A helical protein surface that mixes exposed hydrophobic side chains with lysines and glutamates poses a double problem: a binder must cover the greasy groups while leaving the charges either solvated or paired. Here that surface belongs to a DUF4219 domain-containing protein from Spodoptera exigua, and its partner is an 81-residue minibinder. All structures and effects on binding are computed, and none has been tested experimentally.

Target sequence: MTTSSNGPYTMEKLKGTENYSTWKFSMKMVLIHEELWEYVEQETSDDKKGNKALARIALSVQPSVIPYIRTAKSAYEAWNNLKKKDVRRQRSMQKTRLTQEFVWN

Starting binder: MFKKHVSLLKALAEKAKKQNPEIADEAIDMLDEGEEDEDSYEDRKNVYNFIKKVLRVLAKGLTGKNKKYILDILDDLEDDQ

Structure prediction before any mutation:
């Protein structure tokens, strides 16, 4: 098995609301380490670095999350799409005190 | 997992060595001690407090963009309480 990666990139992939906070924290650290975070925190004109940052985010999520990233035209947009989805799911879950059916399906 | 967070923080501390080797070594020492006492970090609140402590040490000795990014991570962790 080739473990030639020198970076600490064995982080848990984003599954949904249940691990978003941990994923966000870890992904931000990875992006900072790779000097890509500035292309995620704001829109930029550097398509090469921006596309690399977007690809990095896409590689860190489970397949069920990919559709939310594919609609994004930039790493900034992708990051904010995931943030918006988490906020809406949390508010929906708070309004339904007897629900067991609010999961990412 | 605690170990995965420690590994990532070590990577950030190694990056900080170029700017401030003394503060980076302090952060790495803290991370090594945390790994030896891993049983103390079964509680998620204790894990987050440890991570914040290490990040504050790094931020103290860094400047510019590196400091800004560490402080941004700290803000995220404060909001998740």
């Amino acid at each position: 098995m080739t473990t030639s990666s020198n970076g600490p990139y064995t982080m848990e992939k984003l599954k949904g609301t249940e691990n978003y906070s941990t994923w966000k924290f870890s992904m931000k650290m990875v992006l900072i380490h790779e000097e890509l975070w500035e292309y995620v925190e704001q829109e930029t004109s550097d398509d090469k670095k921006g596309n690399k940052a977007l690809a990095r985010i896409a590689l860190s999520v489970q397949p069920s999350v990919i559709p939310y990233i594919r609609t994004a035209k930039s790493a900034y947009e992708a990051w904010n799409n995931l943030k918006k989805k988490d906020v809406r799911r949390q508010r929906s879950m708070q309004k339904t005190r007897l629900t067991q059916e609010f999961v990412w399906n | 997992m605690f170990k995965k967070h420690v590994s990532l923080l070590k990577a950030l501390a190694e990056k900080a060595k170029k700017q401030n080797p003394e503060i980076a070594d302090e952060a790495i020492d803290m991370l090594d001690e945390g790994e030896e006492d891993e049983d103390s970090y079964e509680d998620r609140k204790n894990v987050y407090n440890f991570i914040k402590k290490v990040l504050r040490v790094l931020a103290k000795g860094l400047t510019g963009k590196n400091k800004k990014y560490i402080l941004d991570i700290l803000d995220d962790l404060e909001d998740d309480q």

Initially, binder helix 1 lays L8 and L12 across target M29, V30, I32 and H33, while helix 4 meets target F25. Helix 5 runs along the target from S21 to E41. Each variant is built on and compared with the parent, the best design so far.

In terms of predicted binding, A11V is a step backward from the parent. A11, in binder helix 1, rests against target H33. With valine the binder cannot be placed reliably, so crowding by the branched side chain is only a possible explanation.

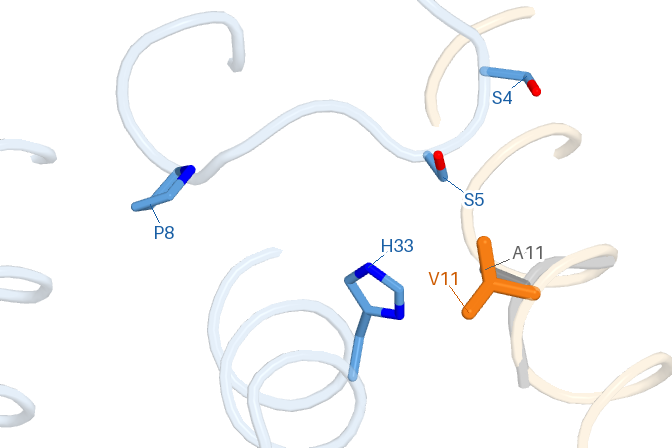
A11V near target P8 and H33, with the old side chain gray, the new one orange and target residues blue. Each close-up shows one of several predicted models, with close polar atoms joined by dashes; the discussion ignores those that don't recur across predictions.

Modeled engagement of the target by the L8M+Y69F variant wanes. Binder L8 touches target M29 and V30, while Y69 in helix 5 lies against target I32 and W37 and hydrogen-bonds to E41. Phenylalanine lacks the hydroxyl for that bond and methionine is more flexible than leucine, but the resulting complex is uncertain and neither change can be singled out.

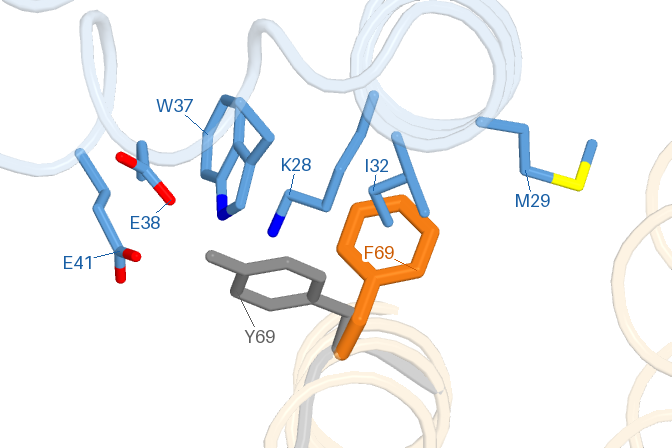
Y69F, overlaid on the parent's pose, near target I32, W37 and E41.

With I73V, the binder's predicted hold on the target tightens. Shortening this helix 5 side chain preserves contact with target K28 and M29 and gives up I32. The lost contact does not explain the gain, though valine may let the helix settle more comfortably. This variant becomes the parent.

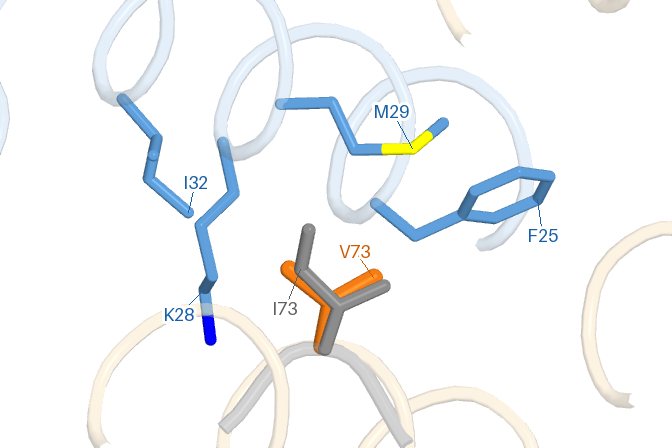
I73V beside target K28, M29 and I32.

What K65R produces is essentially unaltered binding in the model. Lysine and arginine at this helix 5 position both form a salt bridge with target E38, suggesting that either positive group serves. The parent keeps lysine.

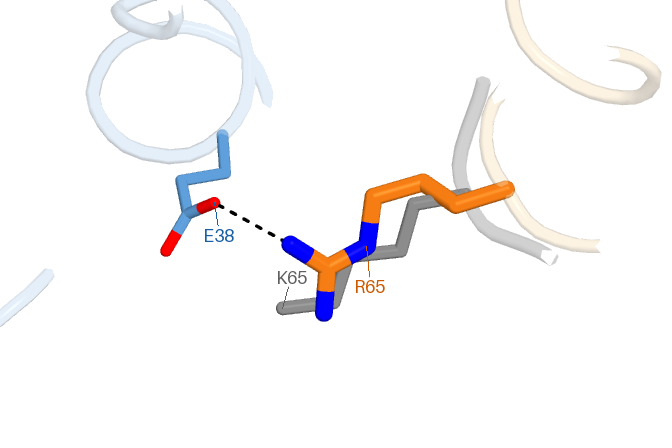
K65R beside target E38.

In this binder, K15H does not appreciably alter predicted binding. The helix 1 lysine leans on target H33 and pairs with the charge of E35, whereas histidine simply rests against E35. That salt bridge therefore seems dispensable, but the change is not adopted.

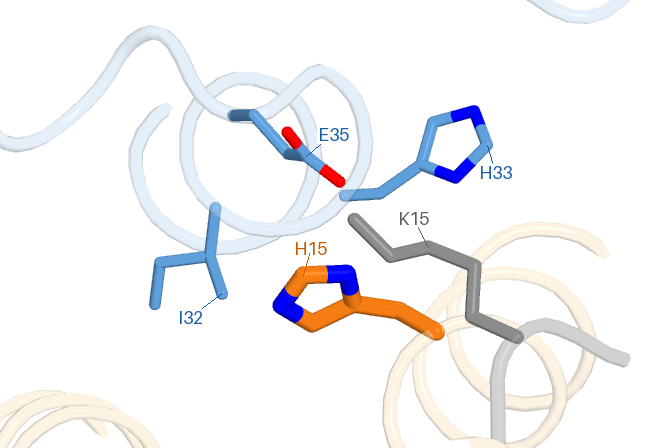
K15H near target H33 and E35.

If the binder takes on K4P, its engagement with the target is expected to be enhanced. Both residues touch target T10, so the contacts offer no clear reason. Proline is often tolerated in a helix's first turn and may steady the start of helix 1. The change is carried forward.

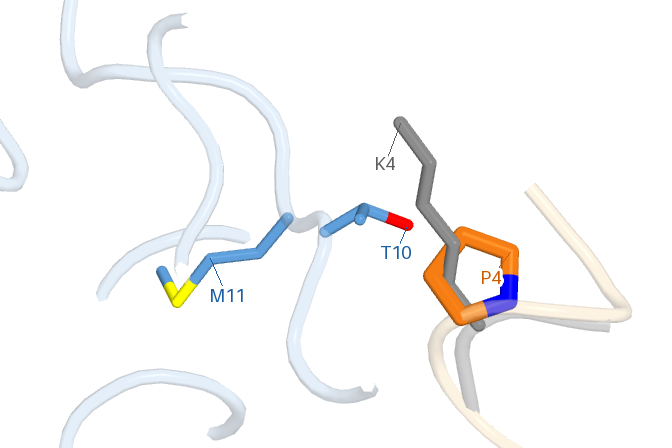
K4P beside target T10 and M11.

For computed binding, H5N+Y69D is an improvement over the parent. Binder N5 keeps histidine's hydrogen bond to target S26 but leaves F25. Binder D69 still touches target I32, loses W37, and replaces the hydrogen bond to E41 with a normally unfavorable approach of like charges.

Elsewhere, binder L9 reaches target M29, binder R44 hydrogen-bonds to target T22, and binder K15 trades its bridge with target E35 for a hydrogen bond to the I32 backbone. This wider adjustment may outweigh the repulsion. Both changes enter the parent, their separate contributions unknown.

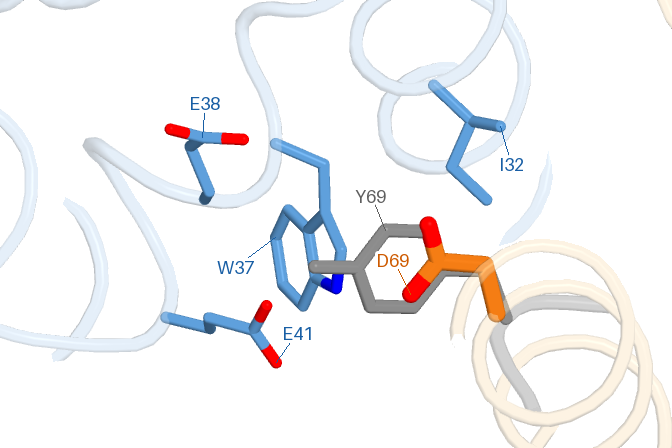
Y69D near target I32, W37 and E41.

Predicted engagement by the D69F variant falls sharply. Removing the binder's negative charge near target E41 and offering I32 a hydrophobic ring sounds attractive, yet no dependable bound arrangement emerges. A bulky, nonpolar group may be poorly suited to this charged edge.

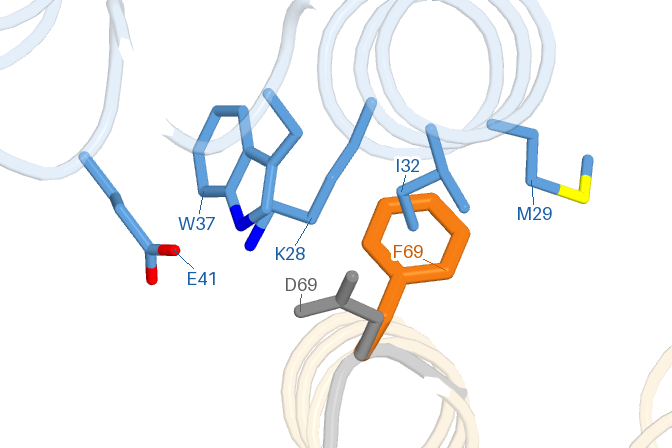
D69F, overlaid on the parent's pose, near target I32, W37 and E41.

With K65T+V73A, the modeled hold loosens greatly. In the parent, binder K65 now pairs with target E41, and V73 sits against target K28 and M29. The variant's placement is unresolved; losing the charge, thinning the hydrophobic packing, or both could be responsible.

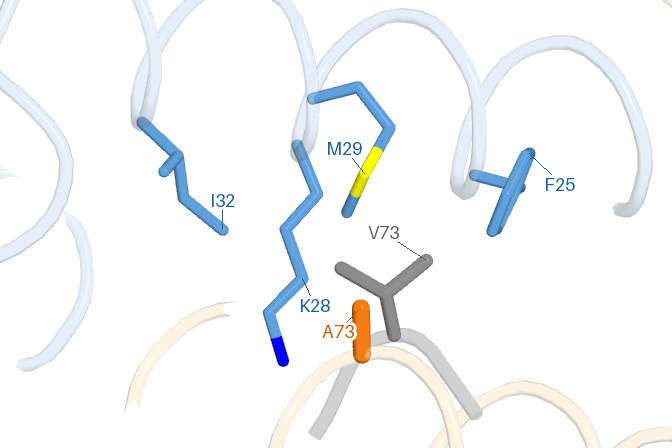
V73A near target K28 and M29.

D72S yields about the same predicted binding as the parent. The helix 5 aspartate forms a salt bridge with target K28 but lies near the like charge of E41. Serine instead hydrogen-bonds to K28 through side chain and backbone, while binder K65 loses its bridge to target E41. These effects may cancel, and aspartate stays.

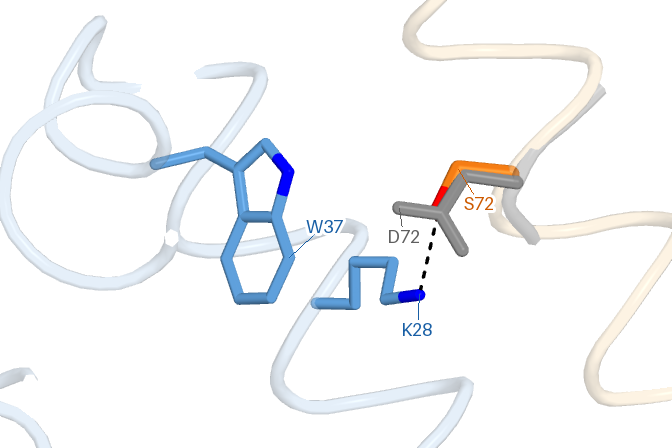
D72S beside target K28 and W37.

In this binder, L77V+D80A boosts predicted binding substantially. On helix 5, valine maintains leucine's contact with target F25. Alanine gives up aspartate's hydrogen bond to target S21 but touches both S21 and F25. Binder D76 also reaches F25, while binder Y48 loses a hydrogen bond to target T22.

Together, the smaller side chains plausibly let the helix close around the aromatic ring without the cost of stripping water from the binder's D80. The pair is carried forward.

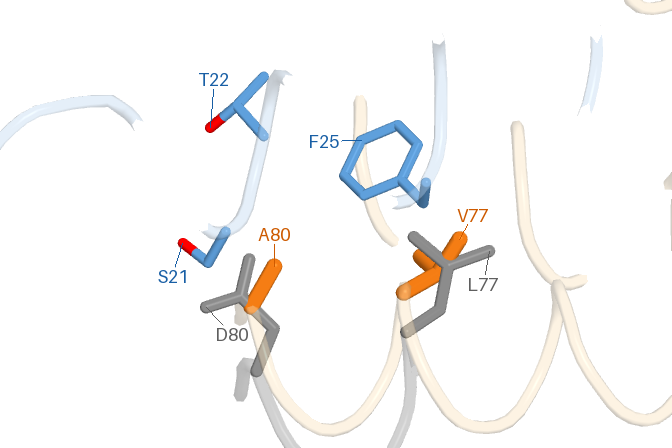
L77V+D80A near target S21, T22 and F25.

If the binder takes on I51A+D76T, its engagement is expected to be severely impaired. Alanine in helix 4 still touches target F25, although it has less surface to offer. Threonine replaces the salt bridges from binder D76 to target K24 and K28 with a hydrogen bond to K28. Binder K65 and D72 also lose their bridges, and A80 leaves target F25. Lost charge pairing is a plausible cause, but reduced packing could contribute.

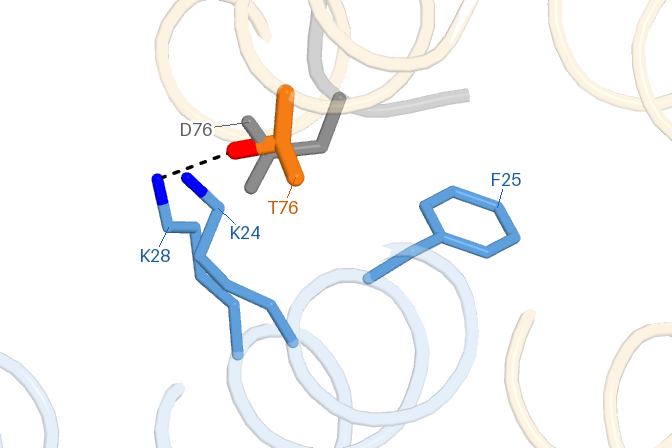
D76T beside target K24, F25 and K28.

As modeled, L8V+D69W is a large step backward in binding. Binder L8 nestles among target Y9, S26, M29 and V30, which a shorter valine may struggle to span. Tryptophan puts a large ring where binder D69 meets target I32 and E41. With no trustworthy complex, either change could be at fault.

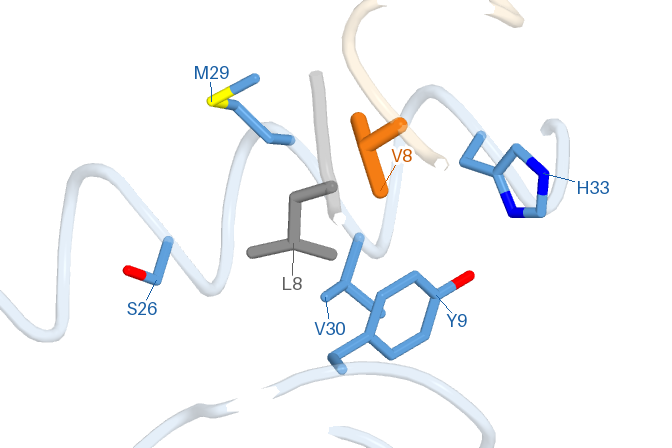
L8V among target Y9, S26, M29 and V30.

Computed engagement by the P4I variant persists nearly unchanged. Isoleucine touches target M11 in place of T10, binder S7 and L8 leave target Y9, and binder Y48 gains contact with target T22. This looks like an even exchange, and proline remains.

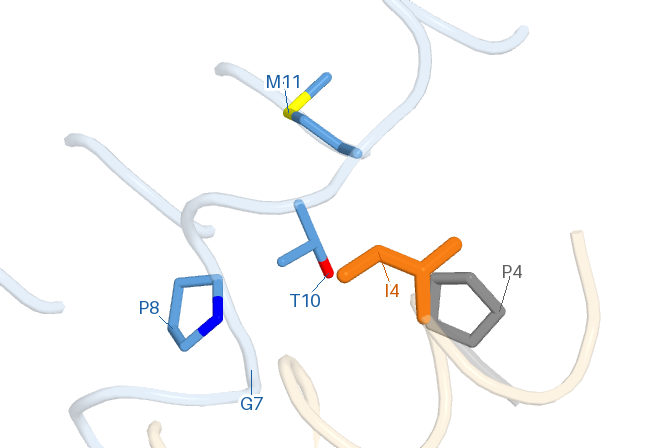
P4I near target T10 and M11.

With Y48W, the predicted hold on the target loosens. Either ring on helix 4 rests against target F25. Binder N5 and K15 gain contact with target F25 and H33, respectively, while binder S7 leaves target Y9. These shifts do not readily explain the decline.

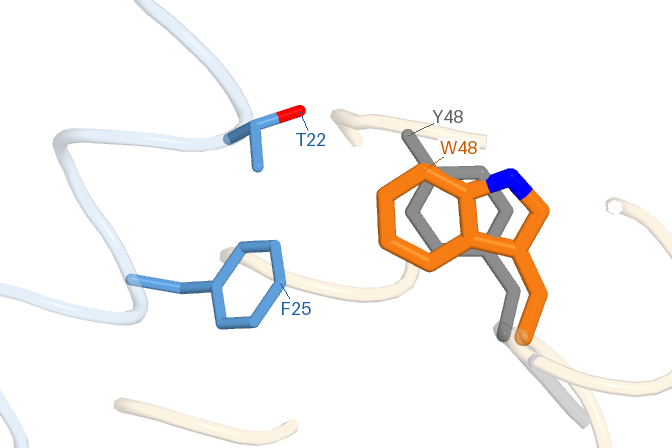
Y48W beside target T22 and F25.

What L12Y produces is weaker binding in the model. Tyrosine retains target M29 and I32 and adds a hydrogen bond to the M29 backbone, but loses H33. Binder P4, N5 and S7 also lose their interactions with target T10, S26 and Y9, suggesting that the larger ring displaces helix 1.

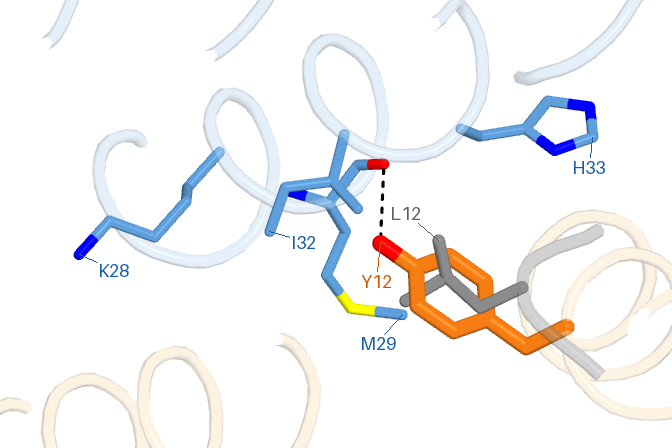
L12Y near target M29, I32 and H33.

In this binder, M1R+A11V reduces predicted binding. The terminal methionine only grazes target T22, and arginine finds no lasting partner. Valine still meets target H33. Binder Y48 gains a hydrogen bond to target T22, but binder S7 and I51 leave target Y9 and F25, and the bridge from binder D72 to target K28 breaks. Since A11V alone was also unfavorable, valine is the likelier cause.

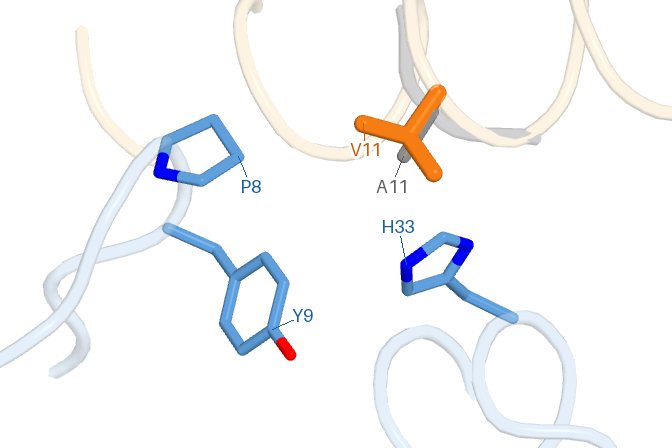
A11V near target P8, Y9 and H33.

The best design overall carries K4P+H5N+Y69D+I73V+L77V+D80A and is predicted to bind far better than the starting binder, with a confidently modeled interface.

Final binder: MFKPNVSLLKALAEKAKKQNPEIADEAIDMLDEGEEDEDSYEDRKNVYNFIKKVLRVLAKGLTGKNKKDILDVLDDVEDAQ

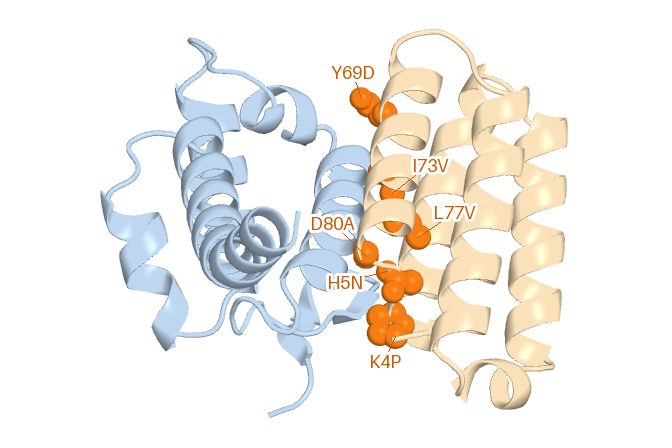
The final complex, with the target pale blue, the binder pale orange and side chains that differ from the start as orange spheres.

Against this target, the predictions favor compact hydrophobic side chains over F25, M29, V30 and I32. On binder helix 1, that means leucines at 8 and 12, with a small alanine at 11 facing target H33. On helix 5, it means V73 against target M29, and V77 with A80 around target F25, which binder Y48 and I51 also cover.

Around this core, the favored design pairs binder D76 with target K24 and K28, and binder K65 and K68 with target E41. It also keeps binder N5 and D69, whose benefit appears as a pair. Binder positions 4, 15 and 72 allow some latitude, and arginine can serve at 65.

The predictions discourage larger side chains at binder positions 11, 12 and 48, and replacing D69 with a hydrophobic ring. They also disfavor trimming L8, I51 or V73 while removing an interface charge, although those effects were not separated.